User: The target is a recombinase family protein from Enterocloster.

Target sequence, possibly a single domain: MDKEYGYCRISTGKQNIERQVRNILAAYPSAIIVKEIFTGTKFQGRKELDKILSKIQTRDTIIFDSVSRMSRNAEEGFSLYEELFTKGVNLVFLKEPHINTDTYRKAIESKLQIAFDSGDIATDELMRSIIEALNKYIMRLAKKQIQLAFDQAEKEVSDLRQRTREGIETASITRF

Starting antibody Fv, with HC and LC each numbered sequentially: VH: EVQLVESGGGLVQPGGSLRLSCAASGFTISRSSIHWVRQAPGKGLEWVAAIRLRINIGYYADSVKGRFTISADTSKNTAYLQMNSLRAEDTAVYYCSRPATMSEEGVWGQGTLVTVSS VL: DIQMTQSPSSLSASVGDRVTITCRASQDILLALAWYQQKPGKAPKLLIYSARLLQSGVPSRFSGSRSGTDFTLTISSLQPEDFATYYCQQYSVDTATFGQGTKVEIK

Computed backbone of the complex, before any changes:
Amino acid sequence: MDKEYGYCRISTGKQNIERQVRNILAAYPSAIIVKEIFTGTKFQGRKELDKILSKIQTRDTIIFDSVSRMSRNAEEGFSLYEELFTKGVNLVFLKEPHINTDTYRKAIESKLQIAFDSGDIATDELMRSIIEALNKYIMRLAKKQIQLAFDQAEKEVSDLRQRTREGIETASITRF
Amino acid sequence: EVQLVESGGGLVQPGGSLRLSCAASGFTISRSSIHWVRQAPGKGLEWVAAIRLRINIGYYADSVKGRFTISADTSKNTAYLQMNSLRAEDTAVYYCSRPATMSEEGVWGQGTLVTVSS
Amino acid sequence: DIQMTQSPSSLSASVGDRVTITCRASQDILLALAWYQQKPGKAPKLLIYSARLLQSGVPSRFSGSRSGTDFTLTISSLQPEDFATYYCQQYSVDTATFGQGTKVEIK
């Protein structure tokens, strides 16, 4: 009925994809694992993700190890995020759980329940305006958070490269 | 301004073919879904087809499956509905539409009339 | 395949009346429900999206609600310009579907 897909993507290396699989199955033991090996050409892009997207329905879930596995850049990532959010698909990011779609949907639903409890015609009109503004704000917030997640991923790669270079230089110094 | 404009409607004999165009302005269709909805004279709205341009997949109502093909040319920012093996019951005004999203309002064209008769 | 069952198919009402139109989805669609108004010879006009949210420029006398798979469009005080046909539409899956429509006529 409701499907859970665990999407894993790497350019090469079996070890990296197996870490993503372990992380996803640890959190979602029944997830259907879908693996994609990126070949480096735009035309071969995301064939496996596109297969998931072609059959995904409201209430289905897609689990990623991080938002960086969903797309190549933040702009594309946000575009897909918004599309799937609108469709009612649950997106889970193990490393960035604060941008999980369910987090934002629960926040909206909580505000809706408050409005219903207090509702008369005038209150309902105000609440509709507030919900509309909240939806727009939430999409702006999701866009910012997705960009920050991509920026953090780039910084971690850069820091790792710098620490590797510094380690080589330190070893040279200590050889005397 | 965001707009959709349909074109290509007209009179055609049963068994004939026609291609409708849906030209978009004010937004880029490459990340959108574009839908075709028709309305026979005096009848209700009937969903016909949709294309999800992100994955370039078309979806069709059972009444048109195998006869109609939805496509798009993103370089022209235009979607198309190729209608083959037309029947009298395909007579309708055909609208194209982009559904609303969380951040963007929905859009409808003004429609183009297709008449299938001998 | 999601079917939308809309009722009534028509109704007669007077200016000032409260009008209620319902749609039932054949499966859970969350809030992915829109309401359209259509006047003769015109394209449909979006009134409500996400089941409850008014489209910009739509009068506040229109409202939408949801209870499970049951959705309601309410016109709190019918105006002369509100005599039209109304449609619900689900957009939770890519094979979108419409209700059969409700014609609101002057009594």
């Amino acid at each position: 009925m409701d499907k859970e897909y665990g999407y894993c993507r790497i350019s090469t290396g079996k070890q990296n994809i197996e870490r993503q699989v372990r992380n996803i199955l640890a959190a979602y033991p029944s997830a259907i694992i879908v693996k994609e090996i990126f070949t480096g050409t735009k035309f071969q892009g995301r064939k496996e993700l596109d297969k998931i997207l072609s059959k995904i329905q409201t209430r289905d879930t897609i689990i990623f190890d991080s938002v960086s596995r969903m797309s190549r850049n933040a702009e594309e990532g946000f575009s897909l995020y918004e599309e799937l959010f609108t469709k009612g698909v649950n997106l889970v990011f193990l490393k960035e759980p604060h941008i999980n779609t369910d987090t934002y949907r629960k926040a909206i639903e909580s505000k809706l329940q408050i409005a219903f409890d207090s509702g008369d015609i005038a209150t309902d009109e105000l609440m509709r305006s507030i919900i509309e503004a909240l939806n727009k704000y939430i999409m702006r917030l999701a866009k910012k958070q997705i960009q920050l997640a991509f920026d953090q991923a780039e910084k971690e790669v850069s820091d790792l490269r710098q620490r590797t270079r510094e380690g080589i230089e330190t070893a040279s110094i200590t050889r005397f | 301004e965001v707009q959709l404009v349909e074109s290509g409607g007209g009179l055609v004999q049963p068994g004939g073919s026609l291609r409708l165009s849906c030209a978009a302005s004010g937004f880029t269709i490459s990340r959108s879904s574009i839908h075709w909805v028709r309305q026979a004279p005096g009848k209700g709205l009937e969903w016909v087809a949709a294309i999800r341009l992100r994955i370039n997949i078309g979806y069709y109502a059972d009444s048109v499956k195998g006869r109609f093909t939805i496509s798009a040319d993103t370089s022209k920012n235009t979607a198309y509905l190729q209608m083959n093996s037309l029947r009298a019951e395909d007579t309708a005004v055909y609208y194209c539409s982009r559904p609303a999203t969380m951040s963007e309002e929905g859009v409808w064209g003004q429609g183009t009339l297709v008449t299938v008769s001998s | 395949d999601i079917q939308m069952t809309q009722s009534p198919s028509s109704l007669s009402a007077s200016v000032g009346d409260r009008v209620t139109i319902t749609c039932r989805a054949s499966q859970d669609i969350l809030l992915a429900l829109a309401w359209y108004q259509q006047k003769p010879g015109k394209a449909p006009k979006l009134l409500i999206y996400s089941a409850r949210l008014l489209q910009s420029g739509v009068p506040s006398r229109f409202s939408g609600s949801r209870s499970g798979t049951d959705f309601t469009l309410t016109i709190s005080s019918l105006q002369p310009e509100d005599f039209a046909t109304y449609y619900c539409q689900q957009y939770s899956v890519d094979t979108a579907t419409f209700g059969q429509g409700t014609k609101v006529e002057i009594k």

All structures and binding outcomes here come from modeling, not from measurement.

What does HC S103D in CDR-H3 do?

Advisor: Predicted binding is reduced. HC S103 hydrogen-bonds to target E82 through both its backbone and its side chain. With aspartate there, the model cannot place the antibody reliably. A likely reason is that a hydroxyl donor gives way to a negative charge facing another carboxylate.

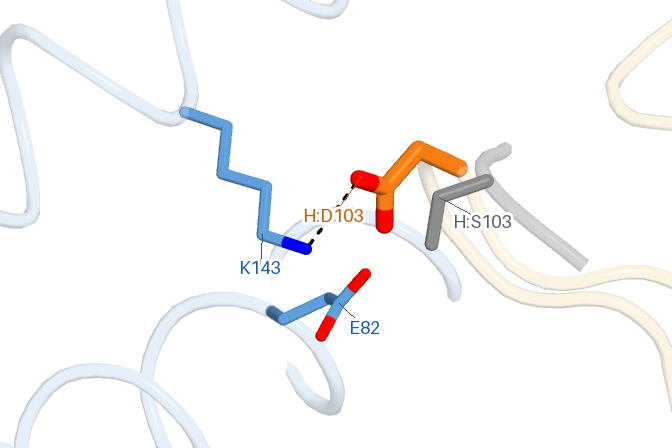
HC S103D is shown near target E82 and K143, with the old side chain gray, the new one orange and target residues blue. Only one of the repeated predictions is pictured each time, with dashes for its possible hydrogen bonds; some don't hold up in repeat predictions, and the text doesn't count them.

User: What about HC T28D in CDR-H1?

Advisor: It leaves predicted binding unchanged. Neither threonine nor aspartate makes a lasting contact here, so the added charge has no evident partner. Elsewhere, LC V93 comes to rest against target Q57, without apparent benefit.

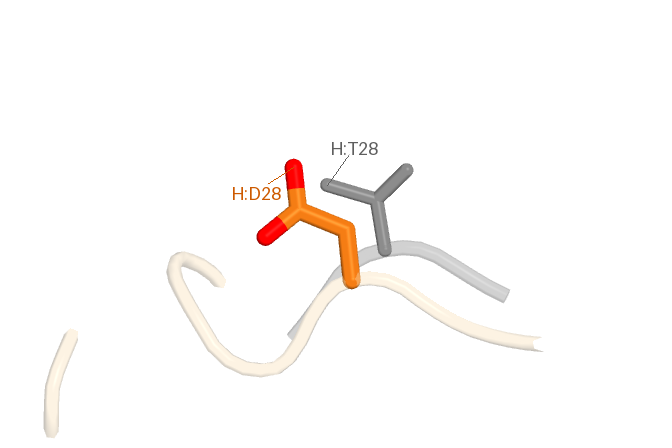
HC T28D is shown, with no target residue close enough to be drawn.

User: How does LC L53P in CDR-L2 fare?

Advisor: This mutation is predicted to be tolerated. The leucine lies against target N135, whereas proline only grazes it, and the contact between LC V93 and target Q57 appears again. Close packing against N135 seems to contribute little.

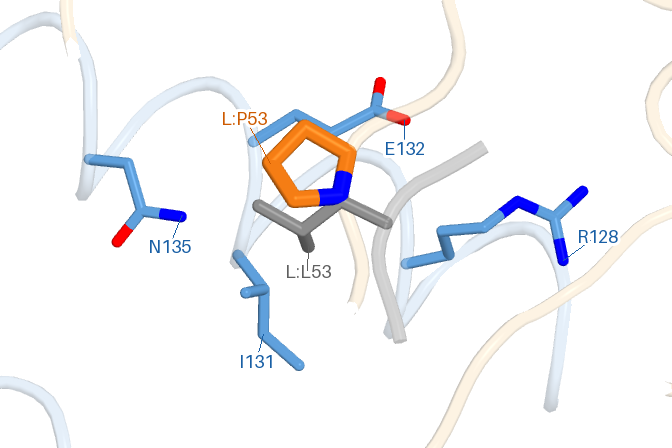
LC L53P is shown with target R128, I131, E132 and N135.

User: What happens with HC S103N?

Advisor: It is predicted to destabilize the complex. Serine's hydrogen bonds to target E82 give way to an uncertain binding arrangement. Asparagine is neutral and can donate hydrogen bonds, so repulsion cannot explain both substitutions here. Serine's small size and hydroxyl geometry probably matter too.

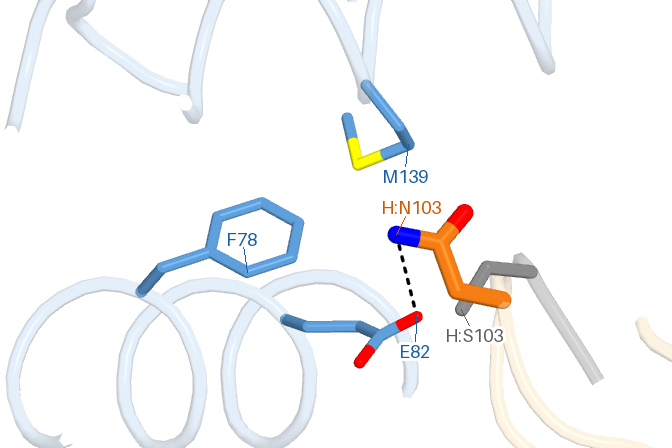
HC S103N is shown with target F78, E82 and M139.

User: And HC M102K, next door in CDR-H3?

Advisor: The prediction is that it is highly damaging. Methionine nestles against target F85 and M139, while the lysine variant has no dependable docking position. Lysine is similarly long and flexible, but putting its charged tip on this hydrophobic patch would plausibly cost water contacts with nothing in return.

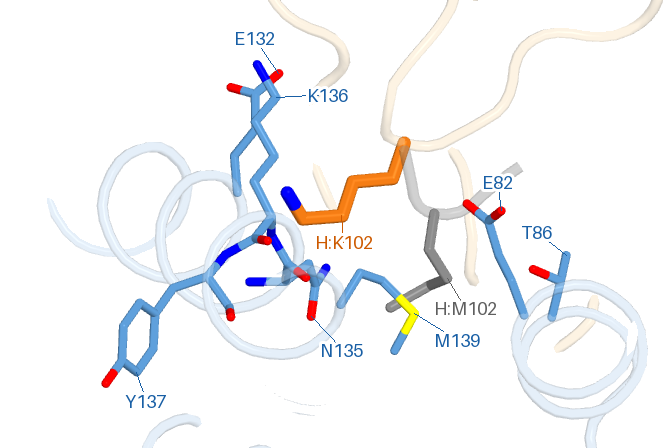
HC M102K is shown with the variant laid onto the earlier design's pose, near target E82, T86, E132, N135, K136, Y137 and M139.

User: What comes of LC L30R in CDR-L1?

Advisor: Predicted binding is about the same. Leucine contacts target T58. Arginine keeps that contact, adds target R59, and hydrogen-bonds to target N90 and the backbone of target G88. It also brings positive charge close to target R105, which may cancel those gains. Separately, HC R54 is no longer near the like-charged target R46.

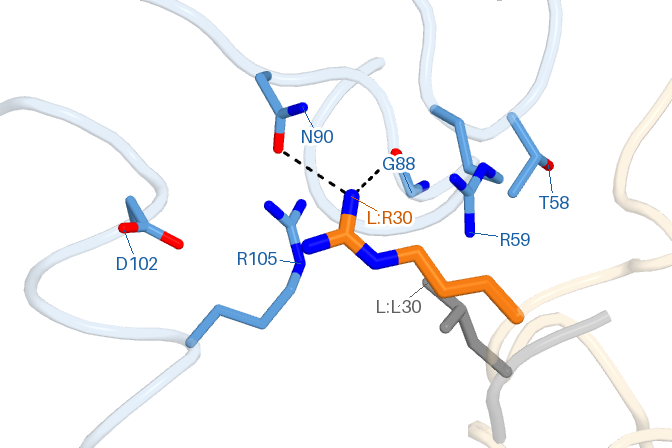
LC L30R is shown with target T58, R59, G88, N90, D102 and R105.

User: How about HC R31T in CDR-H1?

Advisor: That is predicted to be harmful. The arginine leans on target E75 and forms a salt bridge with it, and with threonine the modeled placement becomes unreliable. A short, neutral side chain cannot replace that bridge, though this variant alone cannot separate the loss of arginine from a poor fit of threonine.

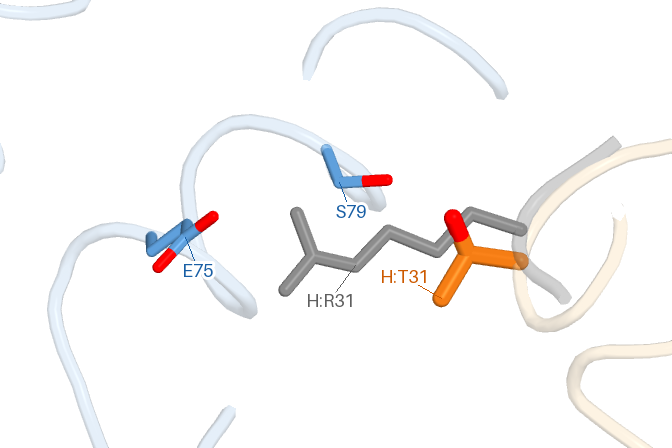
HC R31T is shown with target E75 and S79.

User: What does HC R52G in CDR-H2 do?

Advisor: Predicted binding is sharply reduced. HC R52 forms a salt bridge with target E83 and hydrogen-bonds to the backbone of target L53, despite lying near the positive target K87. Glycine can supply neither side-chain interaction, which probably explains why no convincing complex emerges.

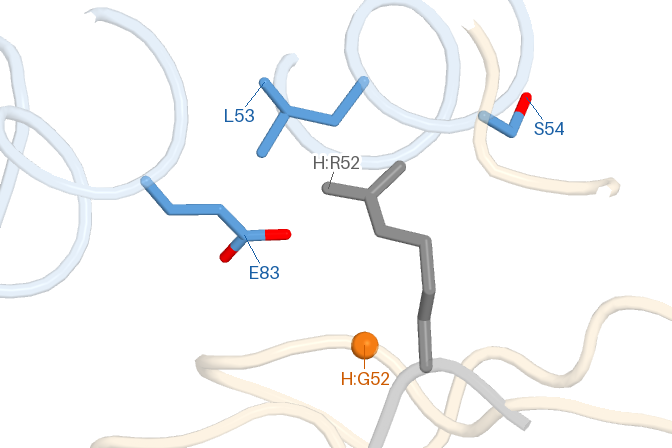
HC R52G is shown with target L53, S54 and E83.

User: And HC R52Y?

Advisor: Tyrosine is predicted to destabilize the complex severely, and its binding mode is unresolved. It offers bulk and a hydroxyl, but no positive charge for target E83. Its rigid ring is also unlikely to reproduce arginine's link to the target L53 backbone.

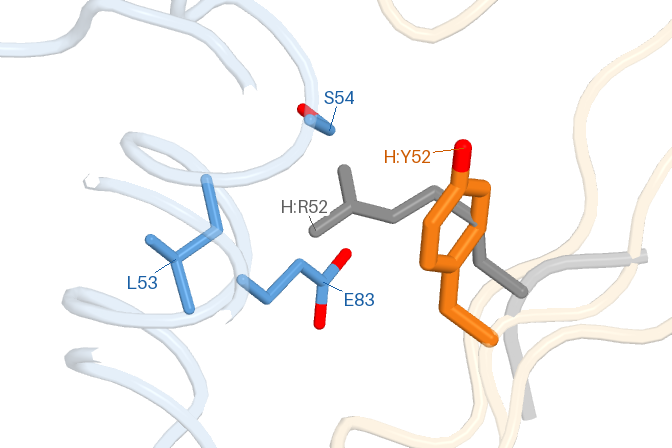
HC R52Y is shown with target L53, S54 and E83.

User: What is the result of HC R31N?

Advisor: It is predicted to be harmless. The packing and salt bridge with target E75 disappear, and asparagine merely brushes target S79. That bridge is therefore dispensable in the model, and its loss alone cannot account for HC R31T. Threonine's branched shape may suit the loop less well, but the contacts do not settle this.

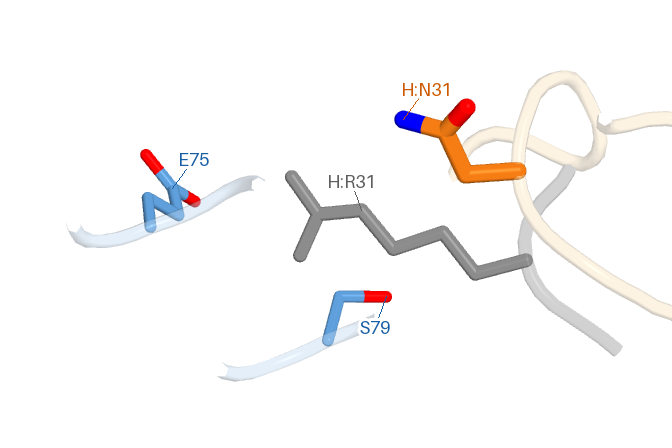
HC R31N is shown with target E75 and S79.

User: How does HC S103K fare?

Advisor: It is predicted to be very damaging. Lysine could in principle pair with target E82, yet the model finds no trustworthy arrangement to replace serine's hydrogen bonds. Negative, neutral and positive substitutions all rank lower, and all are larger than serine, suggesting a tight site that needs a small donor.

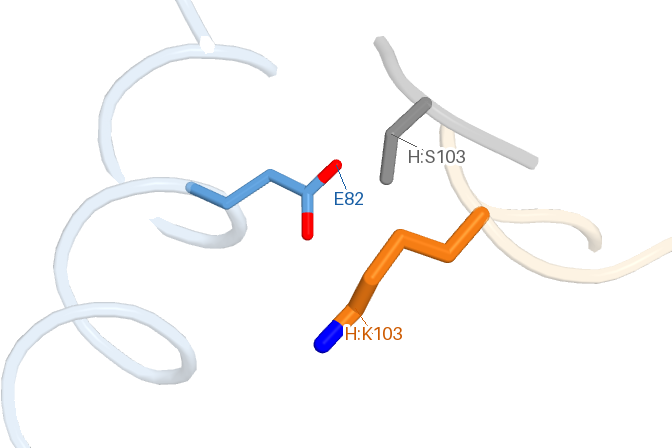
HC S103K is shown with target E82.

User: What about LC L54G in CDR-L2?

Advisor: Predicted binding holds steady. Leucine only skims target E132, and glycine has equally faint contact with target R128 and E132. The LC F62 backbone gains a hydrogen bond to target R128, LC V93 meets target Q57, and HC R54 is no longer near target R46. With no net effect, this leucine looks peripheral.

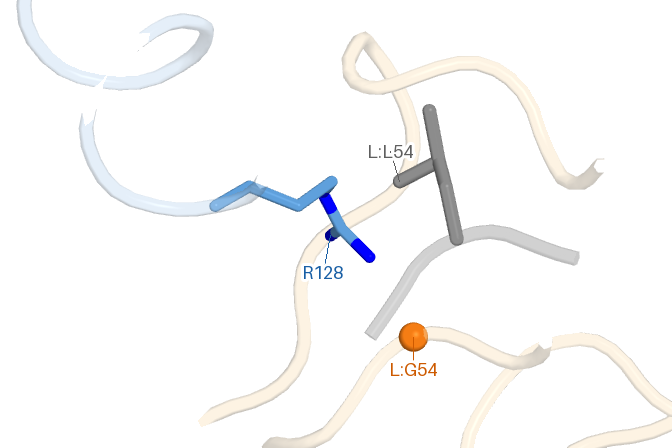
LC L54G is shown with target R128.

User: What happens with HC R52I?

Advisor: Predicted binding is reduced, though less than with glycine or tyrosine. Isoleucine cannot form arginine's bonds to target E83 and the target L53 backbone, and the antibody's placement is again uncertain. The smaller penalty is unexplained, but all three substitutions point to a need for arginine's reach and charge.

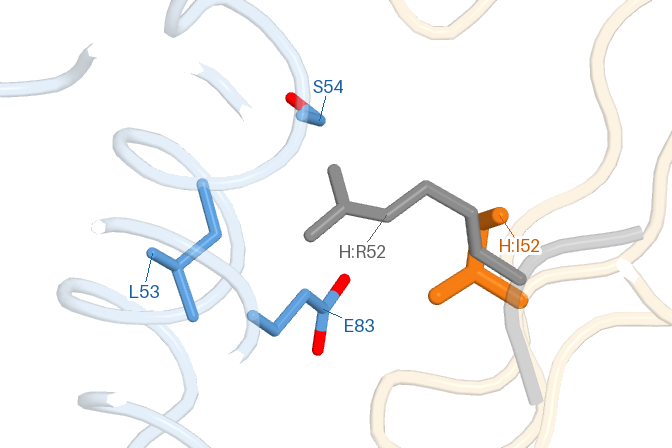
HC R52I is shown with target L53, S54 and E83.

User: And HC I57D in CDR-H2?

Advisor: The mutation is predicted to be tolerated. Isoleucine sits against target S54, which aspartate hardly reaches. Meanwhile, LC L53 gains contact with target L112, LC V93 meets target Q57, LC S92 adds a hydrogen bond to target T58, and HC R54 is clear of target R46. The lost packing is either minor or offset by these changes. The starting design is still the incumbent.

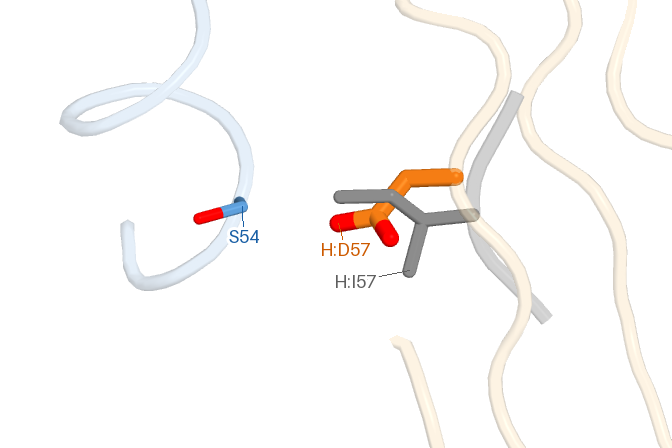
HC I57D is shown with target S54.

User: What does LC L31I in CDR-L1 do?

Advisor: Predicted binding is improved, and this variant becomes the incumbent. Leucine has no persistent contact, whereas isoleucine lightly touches target F85, G88, R105 and E109. Branching closer to the backbone may fit this surface better, although such faint contacts are only a partial explanation. LC V93 also meets target Q57 and HC R54 leaves target R46, but both changes occur in neutral variants too.

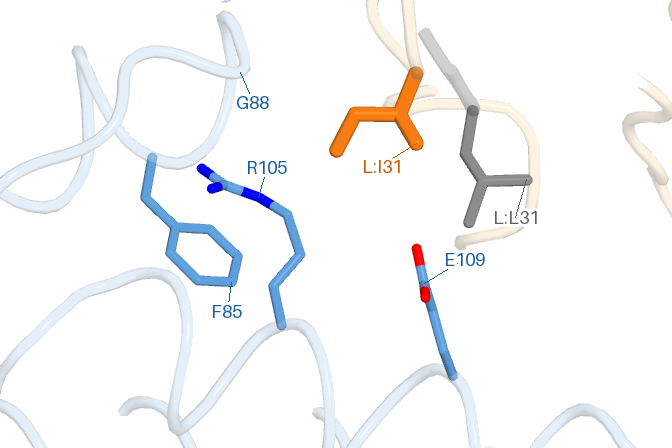
LC L31I is shown with target F85, G88, R105 and E109.

User: On that background, what about LC R52L in CDR-L2?

Advisor: It is predicted to be advantageous, so it joins LC L31I in the incumbent. Both arginine and leucine rest against target L112, so the contacts alone do not explain the gain. Leucine is plausibly a better match for that nonpolar neighbor, with no charge to shield from water.

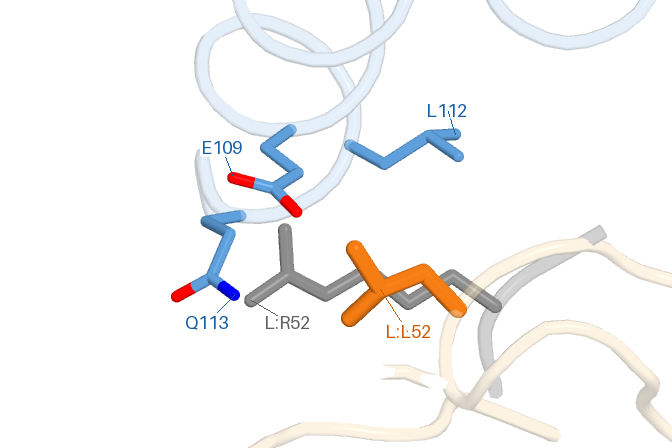
LC R52L is shown with target E109, L112 and Q113.

User: How does LC Y91F in CDR-L3 fare against that incumbent?

Advisor: It is predicted to stabilize the complex and is carried forward. Tyrosine presses against target T86 and K87, while phenylalanine makes only light contact with those residues and target G88.

The antibody also shifts. HC R31 regains its salt bridge with target E75, HC T101 settles against target T86, and HC R52 lies along target K87 without the earlier clash of like charges. In exchange, HC Y59 loses a hydrogen bond to the target S54 backbone, and HC M102 loses contact with target N135. Removing the hydroxyl may allow a better overall seating, rather than a better local contact.

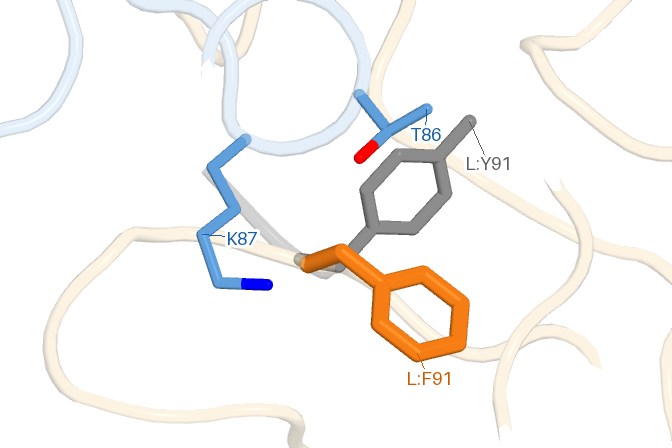
LC Y91F is shown with target T86 and K87.

User: Which design is best overall?

Advisor: The one combining LC L31I, LC R52L and LC Y91F, with the HC untouched. Its predicted binding is greatly improved over the start, and its interface is modeled with confidence.

Its sequence is: VH: EVQLVESGGGLVQPGGSLRLSCAASGFTISRSSIHWVRQAPGKGLEWVAAIRLRINIGYYADSVKGRFTISADTSKNTAYLQMNSLRAEDTAVYYCSRPATMSEEGVWGQGTLVTVSS VL: DIQMTQSPSSLSASVGDRVTITCRASQDILIALAWYQQKPGKAPKLLIYSALLLQSGVPSRFSGSRSGTDFTLTISSLQPEDFATYYCQQFSVDTATFGQGTKVEIK

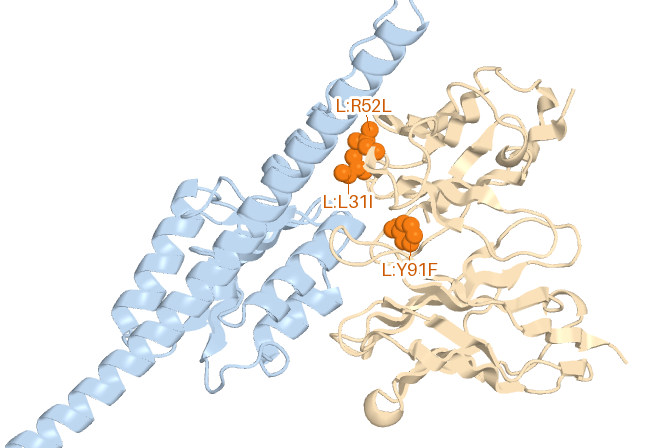
The whole final complex is shown with the target pale blue, the binder pale orange and the side chains that differ from the start as orange spheres.

User: What does this target want from a binder?

Advisor: The predictions favor an HC anchored on the target's acidic helix around E82 and E83. That means arginine at HC 52, linking target E83 to the target L53 backbone, and a small serine at HC 103, hydrogen-bonding to target E82. Methionine is favored over lysine at HC 102, where it lies against target E82, Y104 and K143 in the final model. HC R54 forms salt bridges with target E76 and E83, and LC D28 with target R59, though neither is tested by mutation.

On the LC, the predictions favor nonpolar side chains of the right shape. In the final model, LC I31 fits against target F85, R105, I108 and E109, and LC L52 against target I108 and E109. Phenylalanine is preferred to tyrosine at LC 91, apparently for the seating it allows.

HC 28 and 57 and LC 30, 53 and 54 each accept the one substitution tried, without predicted gain. The changes to avoid are replacing HC R52, enlarging HC S103, putting lysine at HC 102, and putting threonine at HC 31, where asparagine is tolerated.